User: The target is a bacterial DUF5666 domain-containing protein: MTRRLTISAAFALLLLGAPGMSAHDEFRIIGTIAKRQESQLDVKTKEGKTISIALNKETFISRDKKKVAIAELRIGRSVVVDALGDSIDELVALEVRLVPSLAAAPAK

The starting minibinder is: SEEEQEELEREVREFGEALIRAFRALRAEVRRRGRIPRARLEELLDTITAGRRAYRELFDRADSNDTEFNRAVLRAFFRLKRLIEKRLR

Where do they meet?

Model: The binder's second and third helices, and the loop between them, lie against target strands bearing Phe60, Val92 and Leu94. Around this hydrophobic patch, the target has acidic Glu26, Glu58 and Asp86, and a basic loop from Lys65 to Lys67. All structures and binding effects here are inferred by computation, not observed.

User: In the first step, binder Arg75 starts salt-bridged to target Glu26, and Lys81 grazes target Asn56. Would Arg75Gln with Lys81Met hurt the binder's grip?

Model: Yes, predicted binding weakens greatly, so the starting design remains the baseline. Gln75 hydrogen-bonds to target Glu26 and touches Leu94, while Met81 rests on target Asn56. Losing the charge pair may contribute, as may losing binder Arg52's bridge to target Glu58.

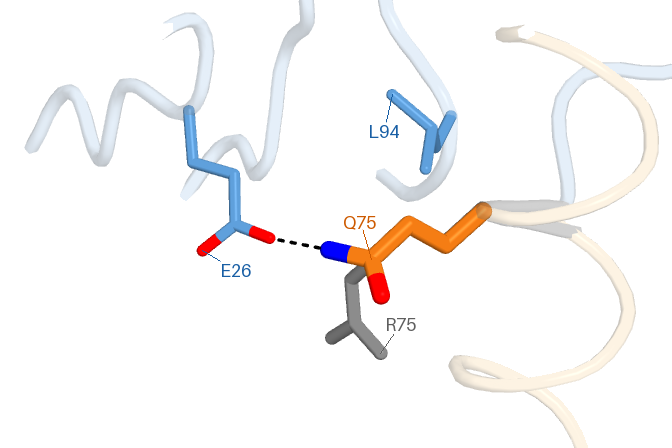
Arg75Gln near target Glu26 and Leu94, with the old binder overlaid on the new pose, the old side chain gray, the new orange and target residues blue. Dashes in these pictures mark polar contacts in a single prediction; the description keeps to bonds found in a majority of the models.

User: On helix 3, Glu68 has no steady target contact and Phe77 lies against target Glu58. What does Glu68Asp with Phe77Tyr do to the strength of the complex?

Model: Strengthens it in the prediction, and both enter the baseline. Asp68 makes no lasting contact, and Tyr77 still meets target Glu58. A hydroxyl may suit that polar neighbor, but neither change can be credited alone.

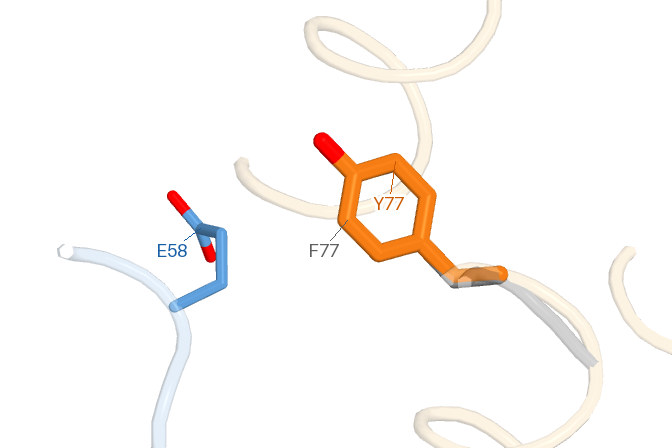
Phe77Tyr beside target Glu58, with the old binder overlaid on the new pose.

User: The binder's loop residue Asp63 holds target Lys66 by a salt bridge and a backbone hydrogen bond, and Leu74 touches target Glu58. Would Asp63Glu with Leu74Arg make a stronger or weaker candidate?

Model: Much weaker, it seems: no reliable binding pose is predicted, and the baseline stays. A long, charged arginine probably fits poorly beside the hydrophobic patch, though Glu63 may share the blame.

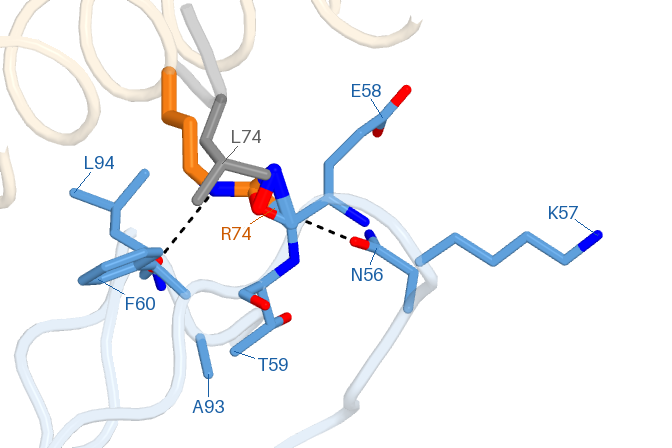
Leu74Arg among target residues including Glu58, Phe60 and Leu94.

User: Binder Arg56 bonds to target Glu58 and the Lys57 backbone, but sits near positive Lys67. Binder Arg82 touches target Gly85 and bridges to Asp86. Does Arg56Glu with Arg82Leu disrupt association?

Model: No, predicted association improves, and both are carried forward. The pose shifts, with Glu56 pairing with target Lys67, and Leu82 settling on target Leu84 and Val92. Binder Tyr77 also gains a hydrogen bond to target Glu58. Turning repulsion into attraction and covering hydrophobic surface plausibly both help.

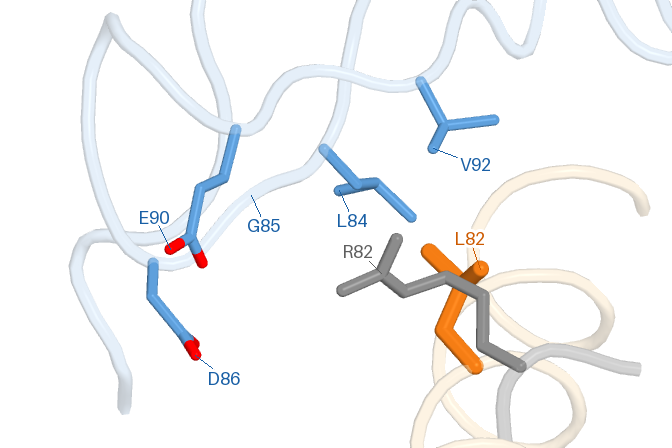
Arg82Leu near target Leu84, Gly85, Asp86 and Val92.

User: Binder Ser64 skims target Lys65 and Lys66, while Tyr77 has that hydrogen bond. Would Ser64Ile with Tyr77Phe hurt the grip?

Model: Yes, modelled binding drops sharply. Ile64 finds no steady partner, and Phe77 touches target Glu58 without hydrogen bonding. The pose moves, separating binder Phe59 from target Phe60. The missing hydroxyl or the bulkier loop could be responsible.

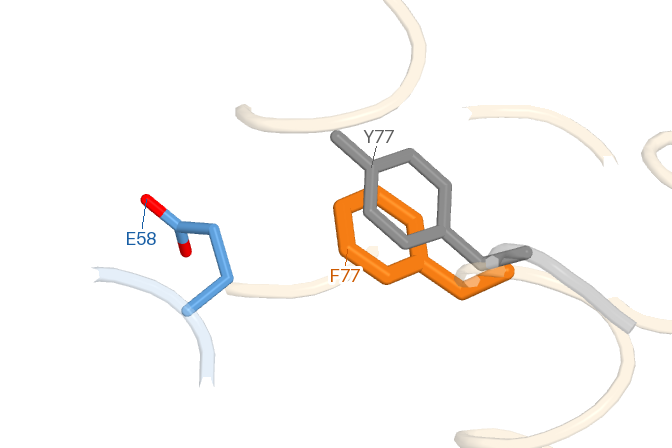
Tyr77Phe beside target Glu58.

User: Leu8 and Leu26, on the binder's first helix, have no regular target contact. What does Leu8Phe with Leu26His do to the complex?

Model: Weakens it greatly, by prediction. Neither new residue engages the target, yet the pose shifts. The contacts do not explain this; the binder's own helix packing may be disturbed.

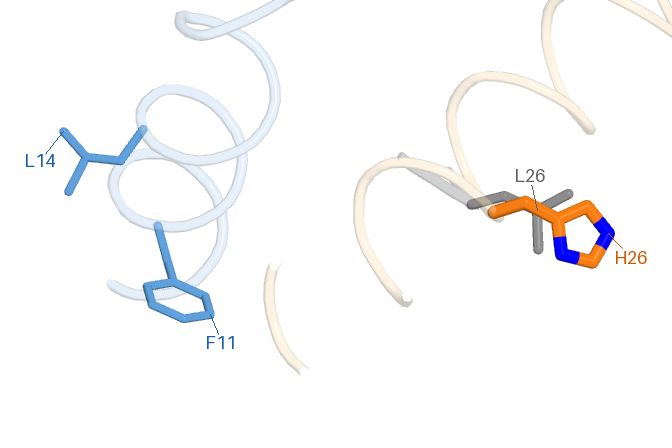
Leu26His with target Phe11 and Leu14.

User: Binder Ala25 is off the interface, while Phe78 sits against target Asn56, Glu58 and Leu94. Would Ala25Ile with Phe78Tyr be a stronger or weaker candidate?

Model: Weaker, the prediction suggests. Ile25 stays off the interface, and Tyr78 hydrogen-bonds to target Asn56 while touching Val92 and Leu94. The pose shifts and binder Leu82 leaves target Val92, so accommodating the hydroxyl may cost packing nearby, though Ile25 could also matter.

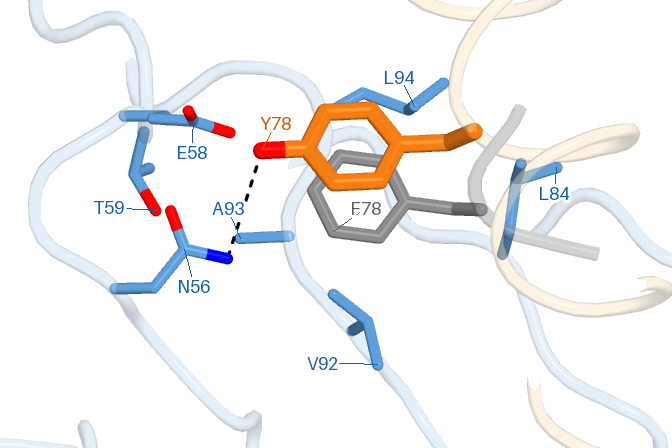
Phe78Tyr among target Asn56, Glu58, Val92 and Leu94.

User: Binder Asp60 pairs with target Lys67, and Thr67 leans on target Lys65. Does Asp60Asn with Thr67Val disrupt association?

Model: Yes, severely in the model. Val67 keeps the contact with target Lys65, but Asn60 has no steady partner. Giving up the salt bridge with nothing in its place may hurt, as might removing the threonine hydroxyl.

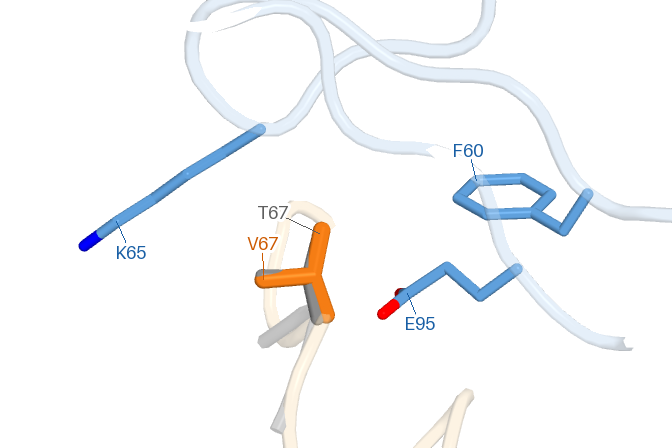
Thr67Val near target Phe60, Lys65 and Glu95.

User: Binder Tyr55 lacks a steady target contact, and Lys81 now bridges to target Glu58. Would Tyr55Phe with Lys81Gln hurt the grip?

Model: Yes, binding is expected to be far weaker. Phe55 remains unengaged, and Gln81 only brushes target Asn56. Binder Tyr77's hydrogen bond and Asp60's salt bridge also disappear, so the cost may be spread across several contacts.

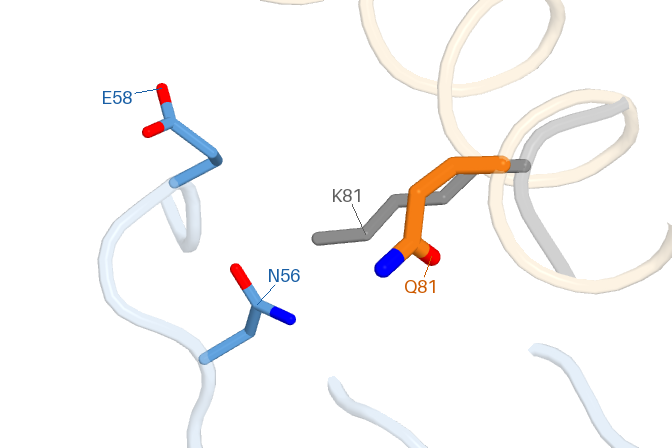
Lys81Gln near target Asn56 and Glu58.

User: Binder Glu11 is off the interface, and Lys86 pairs with target Asp86. What does Glu11His with Lys86Ser do to the strength of the complex?

Model: Lowers its predicted strength. Neither replacement holds the target. Serine is short and uncharged, so the lost salt bridge is a likely cause, although this step does not isolate it.

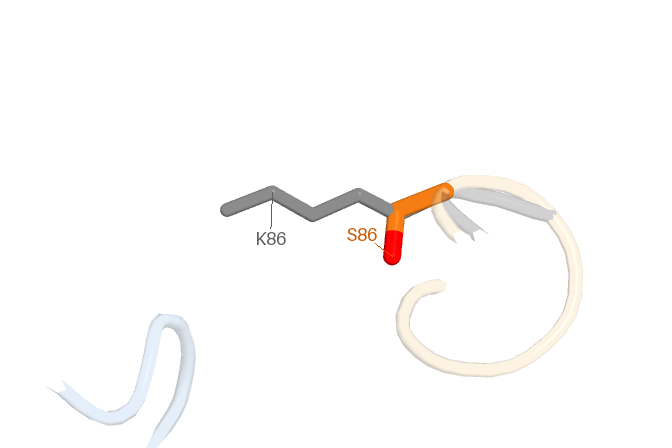
Lys86Ser, with the old binder overlaid on the new pose and no target residue near enough to draw.

User: Binder Leu26 has no target partner, Glu56 pairs with target Lys67, and Phe78 meets target Asn56, Glu58 and Leu94. Would Leu26Ile, Glu56Arg and Phe78Val together be stronger or weaker?

Model: Far weaker, as modelled. In a shifted pose, Arg56 bridges to target Glu58 but again faces positive Lys67. Val78 touches target Leu84 and Leu94, and Ile26 stays unengaged. Renewed repulsion and the loss of a broad aromatic ring probably both count.

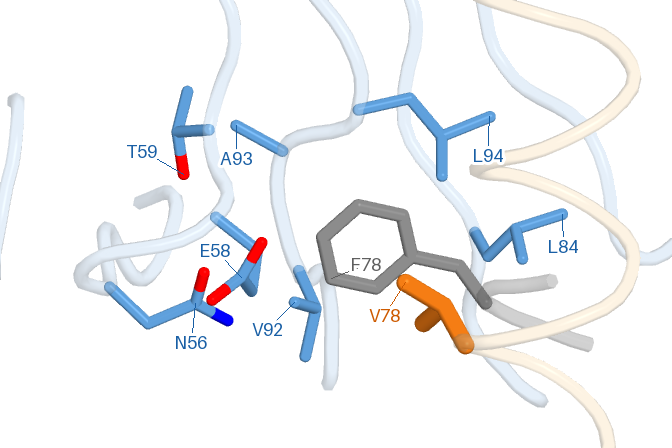
Phe78Val among target Asn56, Glu58, Leu84 and Leu94.

User: Binder Ala54 makes no steady contact, and Arg75 bridges to target Glu26. Does Ala54Ile with Arg75Phe disrupt association?

Model: Yes, computed association suffers badly. Ile54 grazes target Ile7, and Phe75 lies against target Glu26, Leu84 and Leu94. As with glutamine earlier, added packing does not appear to replace arginine's charge, though both came with another change.

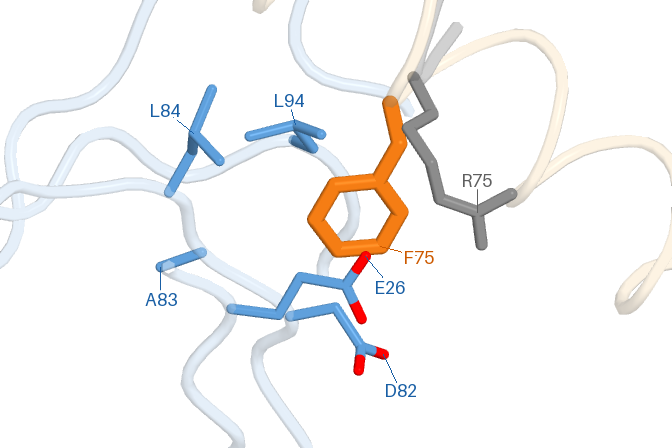
Arg75Phe near target Glu26, Leu84 and Leu94.

User: Binder Phe59 rests on target Phe60, Asp60 pairs with target Lys67, and Asp63 holds target Lys66. Would Phe59Tyr, Asp60Val and Asp63Gly hurt the grip?

Model: No, they are predicted to improve it, and all three join the baseline. Tyr59 stays on target Phe60, Val60 lies along target Lys67, and Gly63 keeps the backbone hydrogen bond to target Lys66. Binder Glu56 gains contact with target Phe60. Target Glu58 picks up binder Thr49 and Arg53, while losing the Tyr77 hydrogen bond and Lys81 bridge. Better seating of helix 2 may outweigh the lost salt bridges, but the credit is collective.

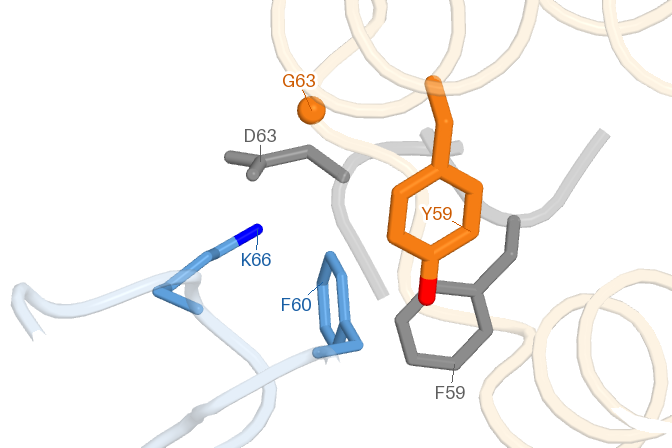
Asp63Gly and Phe59Tyr with target Phe60 and Lys66.

User: Binder Glu56 now meets target Phe60 and Lys67, while Leu82 covers target Leu84 and Val92. What does Glu56Gln with Leu82Arg do to the complex?

Model: Weakens it, according to the prediction. Gln56 keeps target Phe60 but loses Lys67, and Arg82 returns to target Gly85 and Asp86. The restored salt bridge apparently cannot repay the lost charge pair and hydrophobic contact.

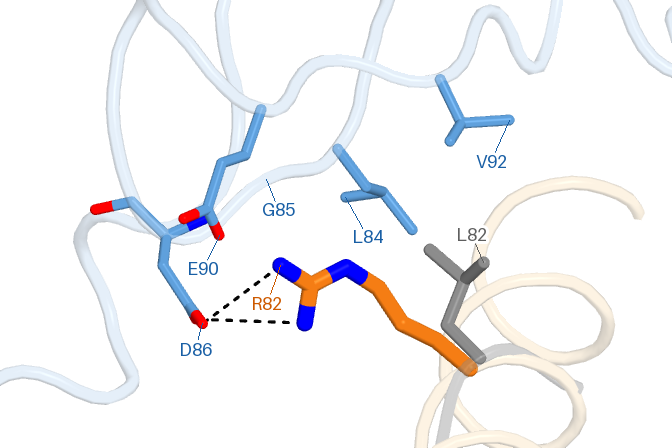
Leu82Arg near target Leu84, Gly85, Asp86 and Val92.

User: On helix 3, Asn70 skims target Phe60, Leu74 sits on target Phe60 and Leu94, and Arg75 pairs with target Glu26. Would Asn70Gln, Leu74Arg and Arg75Tyr make a stronger or weaker candidate?

Model: Much weaker, it seems, with no dependable pose predicted. There are no new contacts to interpret, but both designs carrying Arg74 end this way, suggesting that the patch tolerates charge poorly.

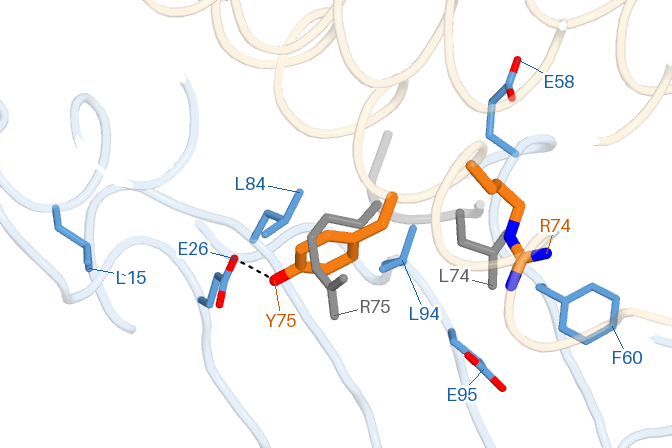
Arg75Tyr and Leu74Arg with target residues including Glu26, Phe60 and Leu94.

User: Binder Glu56 touches target Phe60 and Lys67, Tyr59 shares that phenylalanine, and Lys81 just reaches target Asn56. Do Glu56Asp, Tyr59Phe and Lys81Glu disrupt association?

Model: Yes, the predicted loss is large. The shorter Asp56 retains the bridge to target Lys67 but loses its packing, while Phe59 and Glu81 keep their predecessors' contacts. Reach may matter at position 56, and Glu81 may be unwelcome near target Glu58.

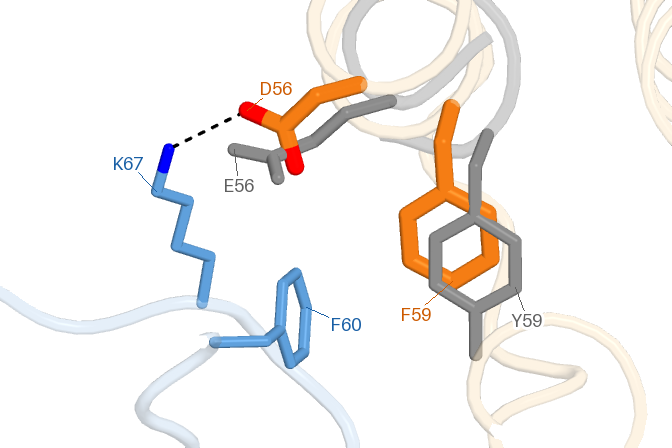
Glu56Asp and Tyr59Phe with target Phe60 and Lys67.

User: Binder Arg52 bridges to target Glu58, and Leu74 covers target Phe60 and Leu94. Would Arg52Leu with Leu74Pro hurt the grip?

Model: Yes, expected binding falls steeply, and the binder cannot be placed with confidence. Proline probably distorts helix 3 at the heart of the interface, and leucine cannot supply Arg52's charge.

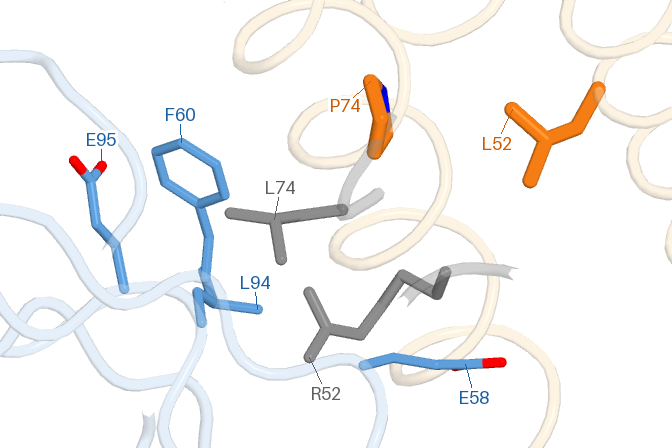
Leu74Pro and Arg52Leu with target Glu58, Phe60, Leu94 and Glu95.

User: Binder Glu56 engages target Phe60 and Lys67, while Asn65 touches target Lys65 and hydrogen-bonds to Lys66. What does Glu56Met with Asn65Asp do to the strength of the complex?

Model: Reduces it in the model. The pose shifts, leaving Met56 with only target Phe60 and Asp65 with only target Lys65. Losing polar links to the lysine loop is a plausible reason; the new aspartate forms no salt bridge there.

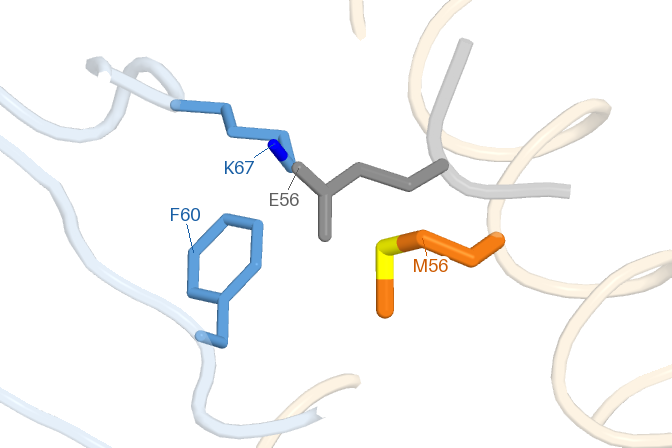
Glu56Met near target Phe60 and Lys67.

User: Which design comes out best overall?

Model: The baseline carrying Arg56Glu, Phe59Tyr, Asp60Val, Asp63Gly, Glu68Asp, Phe77Tyr and Arg82Leu. It is predicted to be far better than the start, with a confidently modelled interface.

Its sequence is: SEEEQEELEREVREFGEALIRAFRALRAEVRRRGRIPRARLEELLDTITAGRRAYEELYVRAGSNDTDFNRAVLRAYFRLKLLIEKRLR

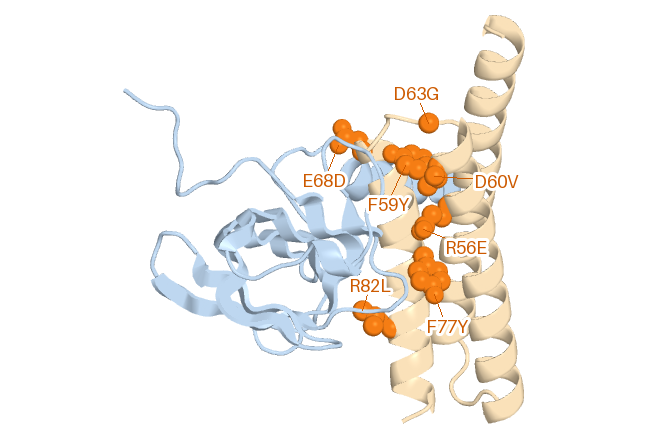
The final complex, with the target pale blue, the binder pale orange and side chains that differ from the start as orange spheres.

User: What does this target want from a binder?

Model: The predictions favor a hydrophobic center, with binder Leu74, Phe78 and Leu82 covering target Phe60, Leu84, Val92 and Leu94. Beside it, they favor tyrosines at binder positions 59 and 77, against target Phe60 and Glu58 respectively.

Around that center, they favor matching charges: binder Glu56 toward target Lys67, Arg52 and Arg53 toward target Glu58, Arg75 toward target Glu26, and Lys86 toward target Asp86. Not every salt bridge seems necessary, since binder Val60, Gly63 and Asn65 hold the lysine loop through packing and hydrogen bonds.

Because the changes came in groups, each single-position lesson is an inference. With that caution, the predictions argue against arginine or proline at binder position 74, a positive, neutral or shorter residue at 56, replacing Phe78, removing the positive charge at 75, 81 or 86, and disturbing the first helix's Leu8 and Leu26.